Interviewer: The target is an HTH hxlR-type domain-containing protein from Desulfovibrio: MSEPENVGYDITLPAVNIYEVPCPILRALEVIGGKWKLPLLWHLADGAVRFNALHREVRGITHMMLSKCLKELEGDGLLRRSECGGKVRHVEYALTERGRRLLPALRELYRWGEEQLSQDGGGRTGDAGQS

The starting minibinder is: SPIIAAALLLILALMFAAYHAAMRSGGGSEESWRRAIRRARREYERELERLGVSEEEKRYLLRIFDKQAEKVLNE

Backbone model:
Amino acid sequence: MSEPENVGYDITLPAVNIYEVPCPILRALEVIGGKWKLPLLWHLADGAVRFNALHREVRGITHMMLSKCLKELEGDGLLRRSECGGKVRHVEYALTERGRRLLPALRELYRWGEEQLSQDGGGRTGDAGQS
Amino acid sequence: SPIIAAALLLILALMFAAYHAAMRSGGGSEESWRRAIRRARREYERELERLGVSEEEKRYLLRIFDKQAEKVLNE
């Protein structure tokens, strides 16, 4: 009875098999995890942004890393790259509709995280000093 | 399991919060990131205890957290 095949959703998700059951949130971690991708998506919330502007706004990111992250986000369908501008052509990045659907979730994640880490020294350090 | 799903979402929230903490305290320096990640890990362990996950579940979730943290610190 260990044949995972063609039964789709019929298999009850066993409580002990967290390693073998795909979790949609685990896929979200793969797609938008890491140091830079959430901040990048956050900075694109208000419209299209040029590469050099993203480089300035997301402090500390290297040119190479920014290019890599943008390519990966584009490959995952969360943003698109456009060449635009009249006489001076330039490249802009903007969220796709799929990427924009992440913004409400990102706002909730931001609020939750801010609440957990908002106290000086990381939420818990005020109680015990350091740990 | 809704508890496991919540624990996975917490990793995302803590990594996002770690970004803001690292930028605020040290301008994104490697040391500020390491500090922010260490704090986030302590917070994550406390939350896993509050959620009451089993020891097996805790090991799995910490492995996922540590994989994300490694990715963050190497980027």

Designer: All structures and binding changes here are computed predictions, unconfirmed by measurement.

Interviewer: Binder W33, in helix 2, rests against target K35. Is binding impaired by W to F at position 33?

Designer: Not at all; it's predicted to be enhanced, and this mutant becomes the incumbent. F33 still meets K35, so a smaller aromatic ring may simply fit better.

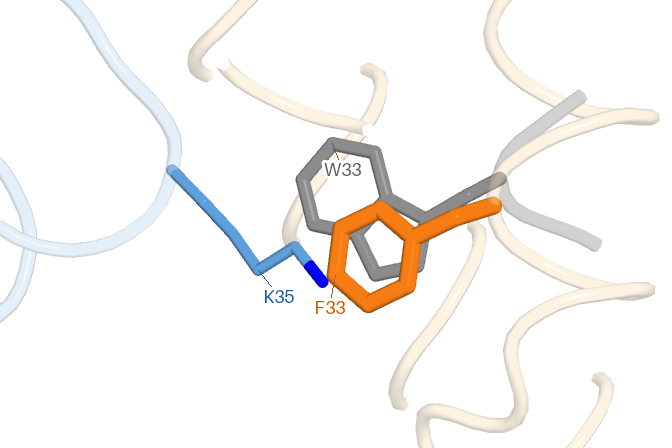
W to F at position 33 beside target K35, with the old side chain gray, the new one orange and target residues blue. Dashes in these pictures mark polar contacts in a single prediction; a bond that most other predictions lack is treated as absent in the text.

Interviewer: Binder M23, in helix 1, lies against target W36. Does M to A at position 23 leave binding intact?

Designer: No, it greatly impairs predicted binding. No reliable bound arrangement emerges, perhaps because alanine is too short to cover the tryptophan.

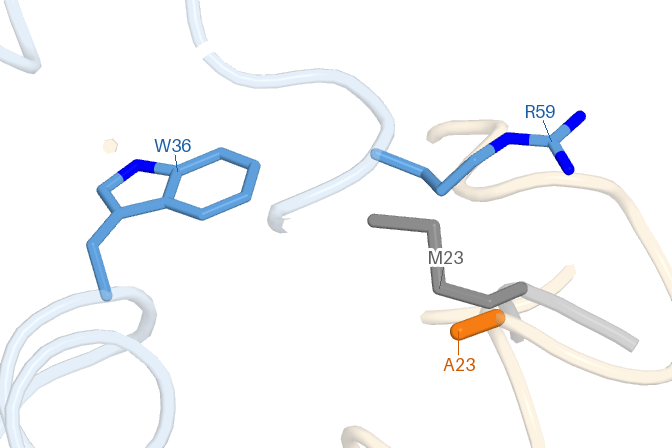
M to A at position 23, with target W36 and R59.

Interviewer: Binder E57, in helix 3, grazes target Y19. What is the expected outcome of E to Q at position 57?

Designer: Probably unchanged binding, so the incumbent stays. Q57 makes no consistent target contact, suggesting this charge matters little.

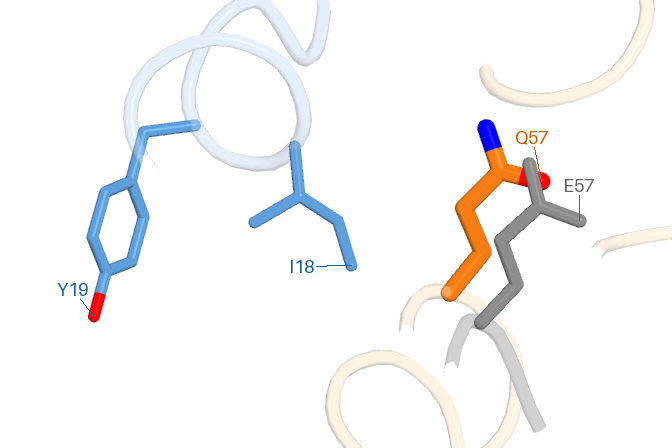
E to Q at position 57, with target I18 and Y19.

Interviewer: Binder L8, in helix 1, contacts target C23, I25, L26 and L29. Would L to E at position 8 make a stronger or weaker binder?

Designer: Weaker, by prediction. E8 retains only I25 and L29, and placing a charge on this greasy patch is probably costly.

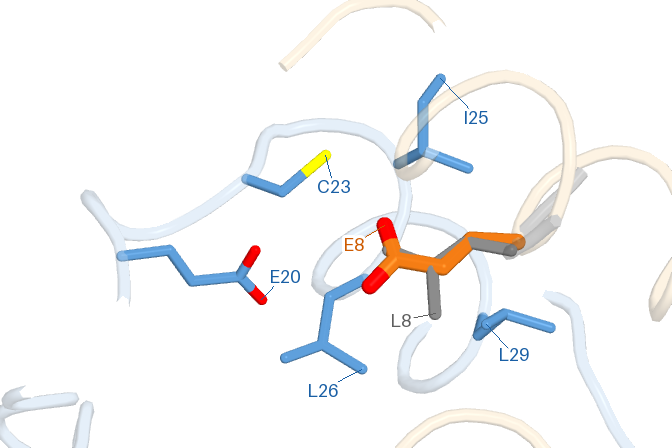
L to E at position 8, with target C23, I25, L26 and L29.

Interviewer: The incumbent's F33 leans on target K35. Is F to L at position 33 likely to make the binder stickier?

Designer: No, likely far less sticky, with no convincing placement on the target. A flat ring may support the lysine's chain, or the binder's own fold, in a way leucine cannot.

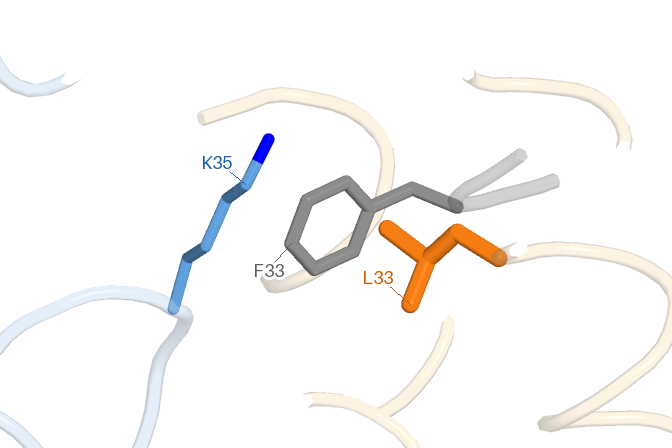
F to L at position 33, with target K35.

Interviewer: Binder I11, in helix 1, touches target L29. Is binding impaired by I to W at position 11?

Designer: Yes, severely, in the prediction. The binder finds no dependable docking position, which suggests there is no room for tryptophan.

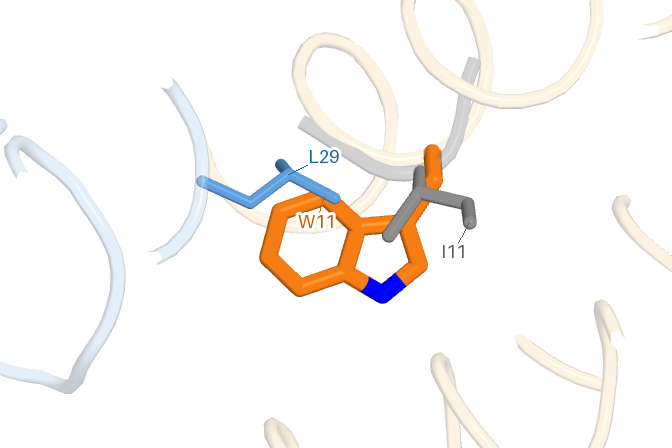
I to W at position 11, with target L29.

Interviewer: Binder L8 still sits against target C23, I25, L26 and L29. Does L to P at position 8 leave binding intact?

Designer: Yes, and predicted binding improves, so P8 joins F33 in the incumbent. It touches target I25 and L29, as glutamate does, but carries no charge. Binder L12 gains target L38 and binder L14 gains target W112, while binder L9 loses target I25. Proline usually disturbs helices, but here it may help this one settle against the target.

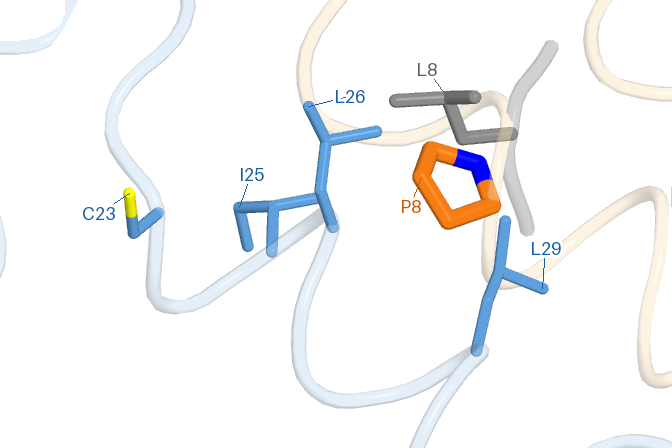
L to P at position 8, with target C23, I25, L26 and L29.

Interviewer: The binder's terminal E75 hydrogen-bonds to the backbone of target K35 and touches M65. What do you expect from E to D at position 75?

Designer: Probably much diminished binding. D75 keeps the hydrogen bond and contacts target K35, W36 and M65, but the binder shifts, and its I64 meets target L26. The shorter side chain may pull it out of position.

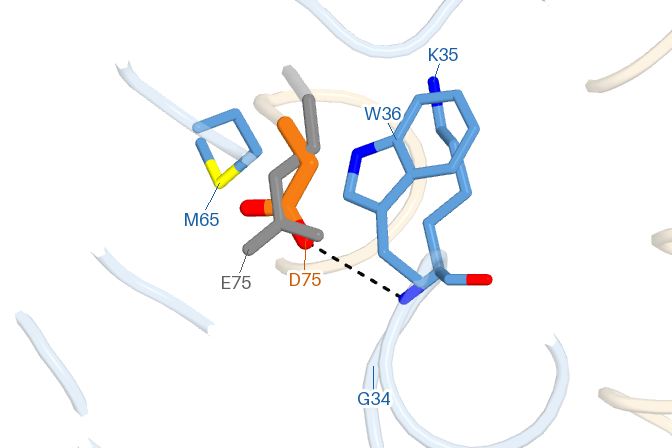
E to D at position 75, with target K35, W36 and M65.

Interviewer: Binder I4, early in helix 1, contacts target I18. Would you call I to W at position 4 stronger or weaker?

Designer: Neither; predicted binding is comparable, and I4 stays. W4 also meets I18, so this spot seems to tolerate bulk without rewarding it.

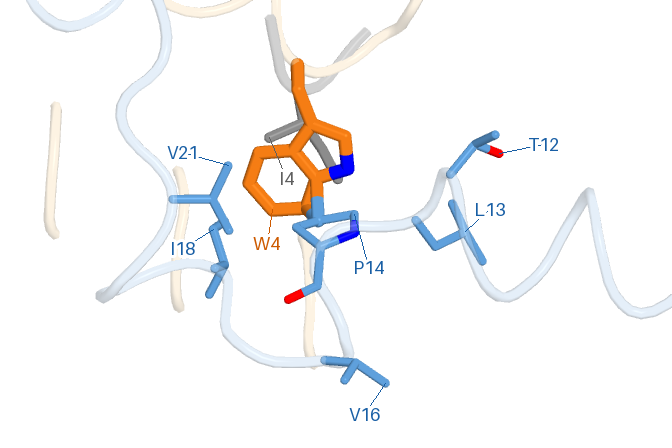
I to W at position 4, with target P14, V16, I18 and V21.

Interviewer: Binder L12, in helix 1, nestles among target L29, I32 and L38. Is L to I at position 12 likely to make it stickier?

Designer: No, likely far less sticky. I12 loses target L38 and binder P8 loses target L29, although binder L9, A40 and I64 gain target I25, L117 and L26, respectively. Branching nearer the backbone probably fits this hollow poorly.

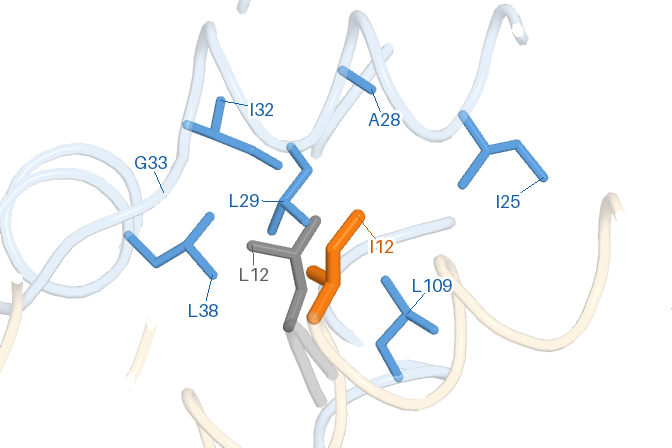
L to I at position 12, with target L29, I32 and L38.

Interviewer: Binder Q68, in helix 3, touches target L29 and hydrogen-bonds to the backbone of G34. Is binding impaired by Q to W at position 68?

Designer: Yes, it's predicted to be impaired. W68 spreads over target L29, E30, G33 and G34 without that bond. The broader contact may not repay the cost of replacing a polar amide with a bulky ring.

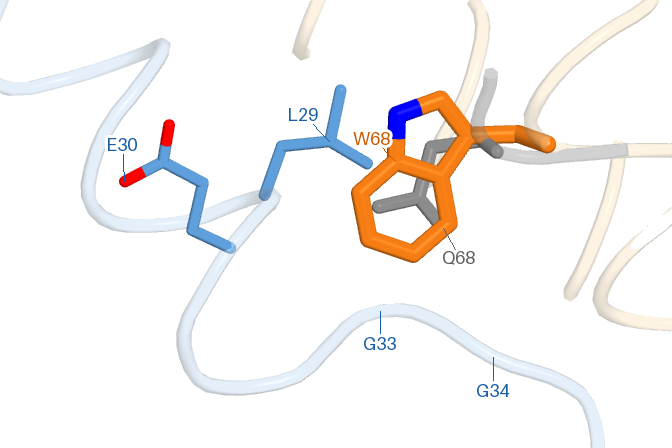
Q to W at position 68, with target L29, E30, G33 and G34.

Interviewer: Binder Y19, in helix 1, lies against target W36 and P39. Does Y to R at position 19 leave binding intact?

Designer: No, modelled binding falls sharply, and no trustworthy complex emerges. Tryptophan and proline often pair well with aromatic rings, and a flexible, charged arginine is probably a poor substitute.

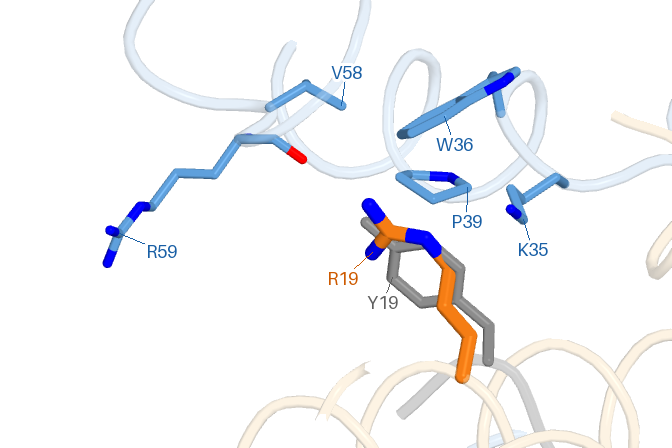
Y to R at position 19, with target K35, W36, P39 and R59.

Interviewer: Binder A40, in helix 2, just brushes target L117. What is the expected outcome of A to V at position 40?

Designer: Probably diminished binding. V40 makes the same marginal contact, so the contacts don't explain the loss.

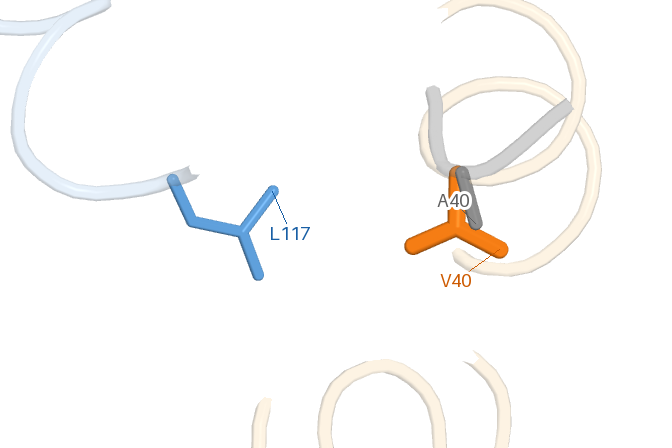
A to V at position 40, with target L117.

Interviewer: Binder L14, in helix 1, contacts target W112 and Q116. Would L to Y at position 14 give a stronger or weaker binder?

Designer: Much weaker, by prediction. Y14 keeps Q116 but trades W112 for target L117. Binder A40 and K71 gain target L117 and G33, respectively, while binder P8 loses target L29. The larger ring may unsettle the helix's fit.

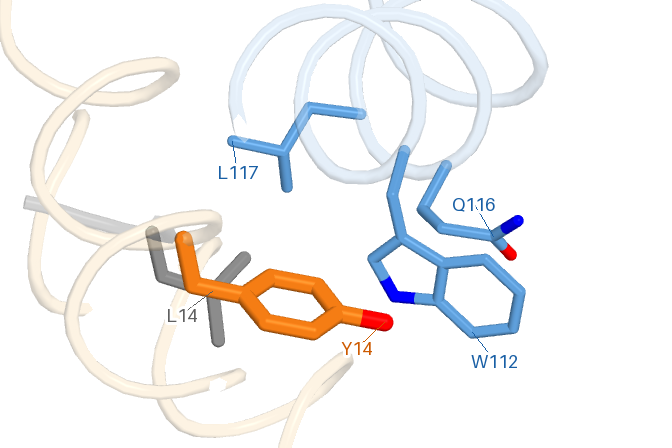
L to Y at position 14, with target W112, Q116 and L117.

Interviewer: With binder L14 still against target W112 and Q116, is L to R at position 14 likely to add stickiness?

Designer: No, it's likely far less sticky. R14 keeps W112 and forms a salt bridge with target D120, but loses Q116. Binder P8 and L12 also lose target L29 and L38, respectively. Leucine's compact, nonpolar shape apparently matters more than a charge pair.

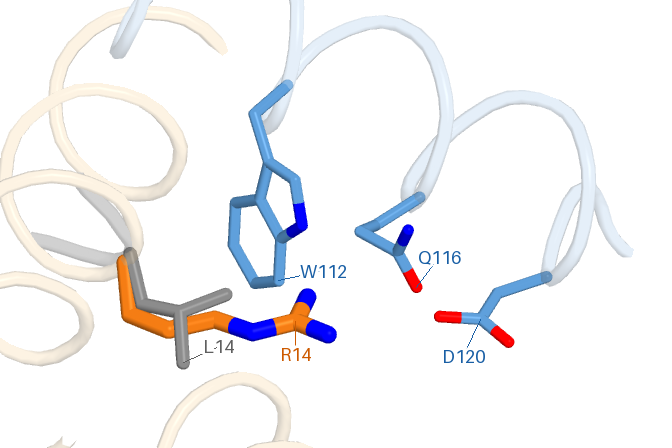
L to R at position 14, with target W112, Q116 and D120.

Interviewer: Binder V72, in helix 3, rests on the target's loop at G34 and K35. Is binding impaired by V to F at position 72?

Designer: Not at all; it's predicted to be enhanced, and F72 enters the incumbent. It contacts the same residues, perhaps covering the glycine backbone better with its flat ring. The gain comes even though binder P8 loses target L29, binder M23 loses target W36, and binder Q68 loses its hydrogen bond to target G34.

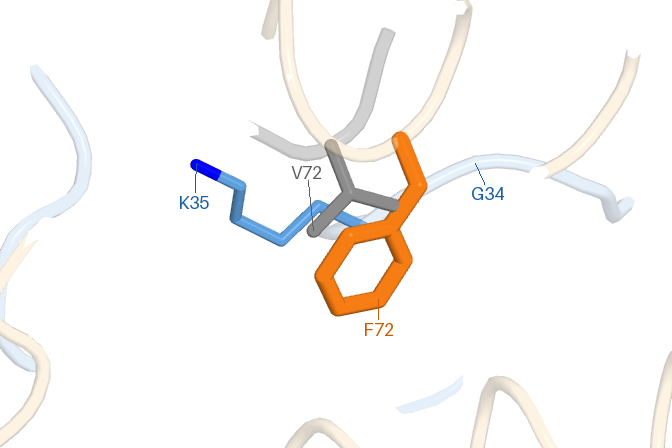
V to F at position 72, with target G34 and K35.

Interviewer: Which design comes out best overall?

Designer: The one carrying P8, F33 and F72, which is predicted to bind far better than the start, with a confidently modelled interface: SPIIAAAPLLILALMFAAYHAAMRSGGGSEESFRRAIRRARREYERELERLGVSEEEKRYLLRIFDKQAEKFLNE

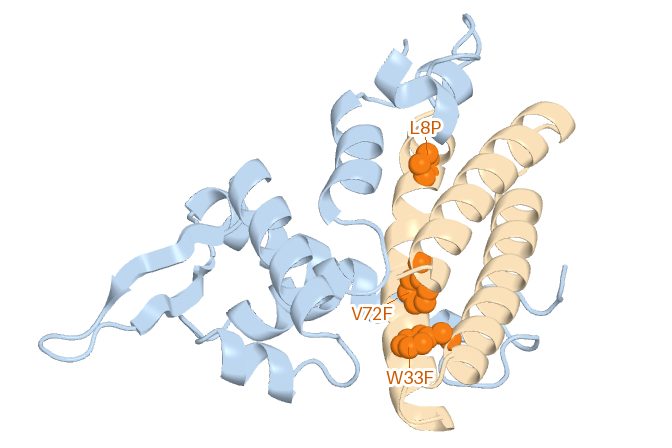
The final complex, with the target pale blue, the binder pale orange and side chains that differ from the start as orange spheres.

Interviewer: What does this target want from a binder?

Designer: The predictions favor a closely fitted, largely nonpolar helix 1. That means binder I11 on target L29, binder L12 among target L29, I32 and L38, and binder L14 against target W112. Further along, they favor aromatic Y19 against target W36 and P39, and methionine over alanine at position 23. Binder F16 contacts target L38, P39, W42 and Y110, though no mutation tests it.

Around the target's G34 and K35 loop, they favor phenylalanine at binder positions 33 and 72, glutamine over tryptophan at 68, and glutamate's reach at 75. At position 8, proline fares best of those tried.

They disfavor glutamate at 8, arginine at 14 or 19, leucine at 33, isoleucine at 12, and added bulk at 11, 14 or 40. Extra contacts, even a salt bridge, are no guarantee of better predicted binding.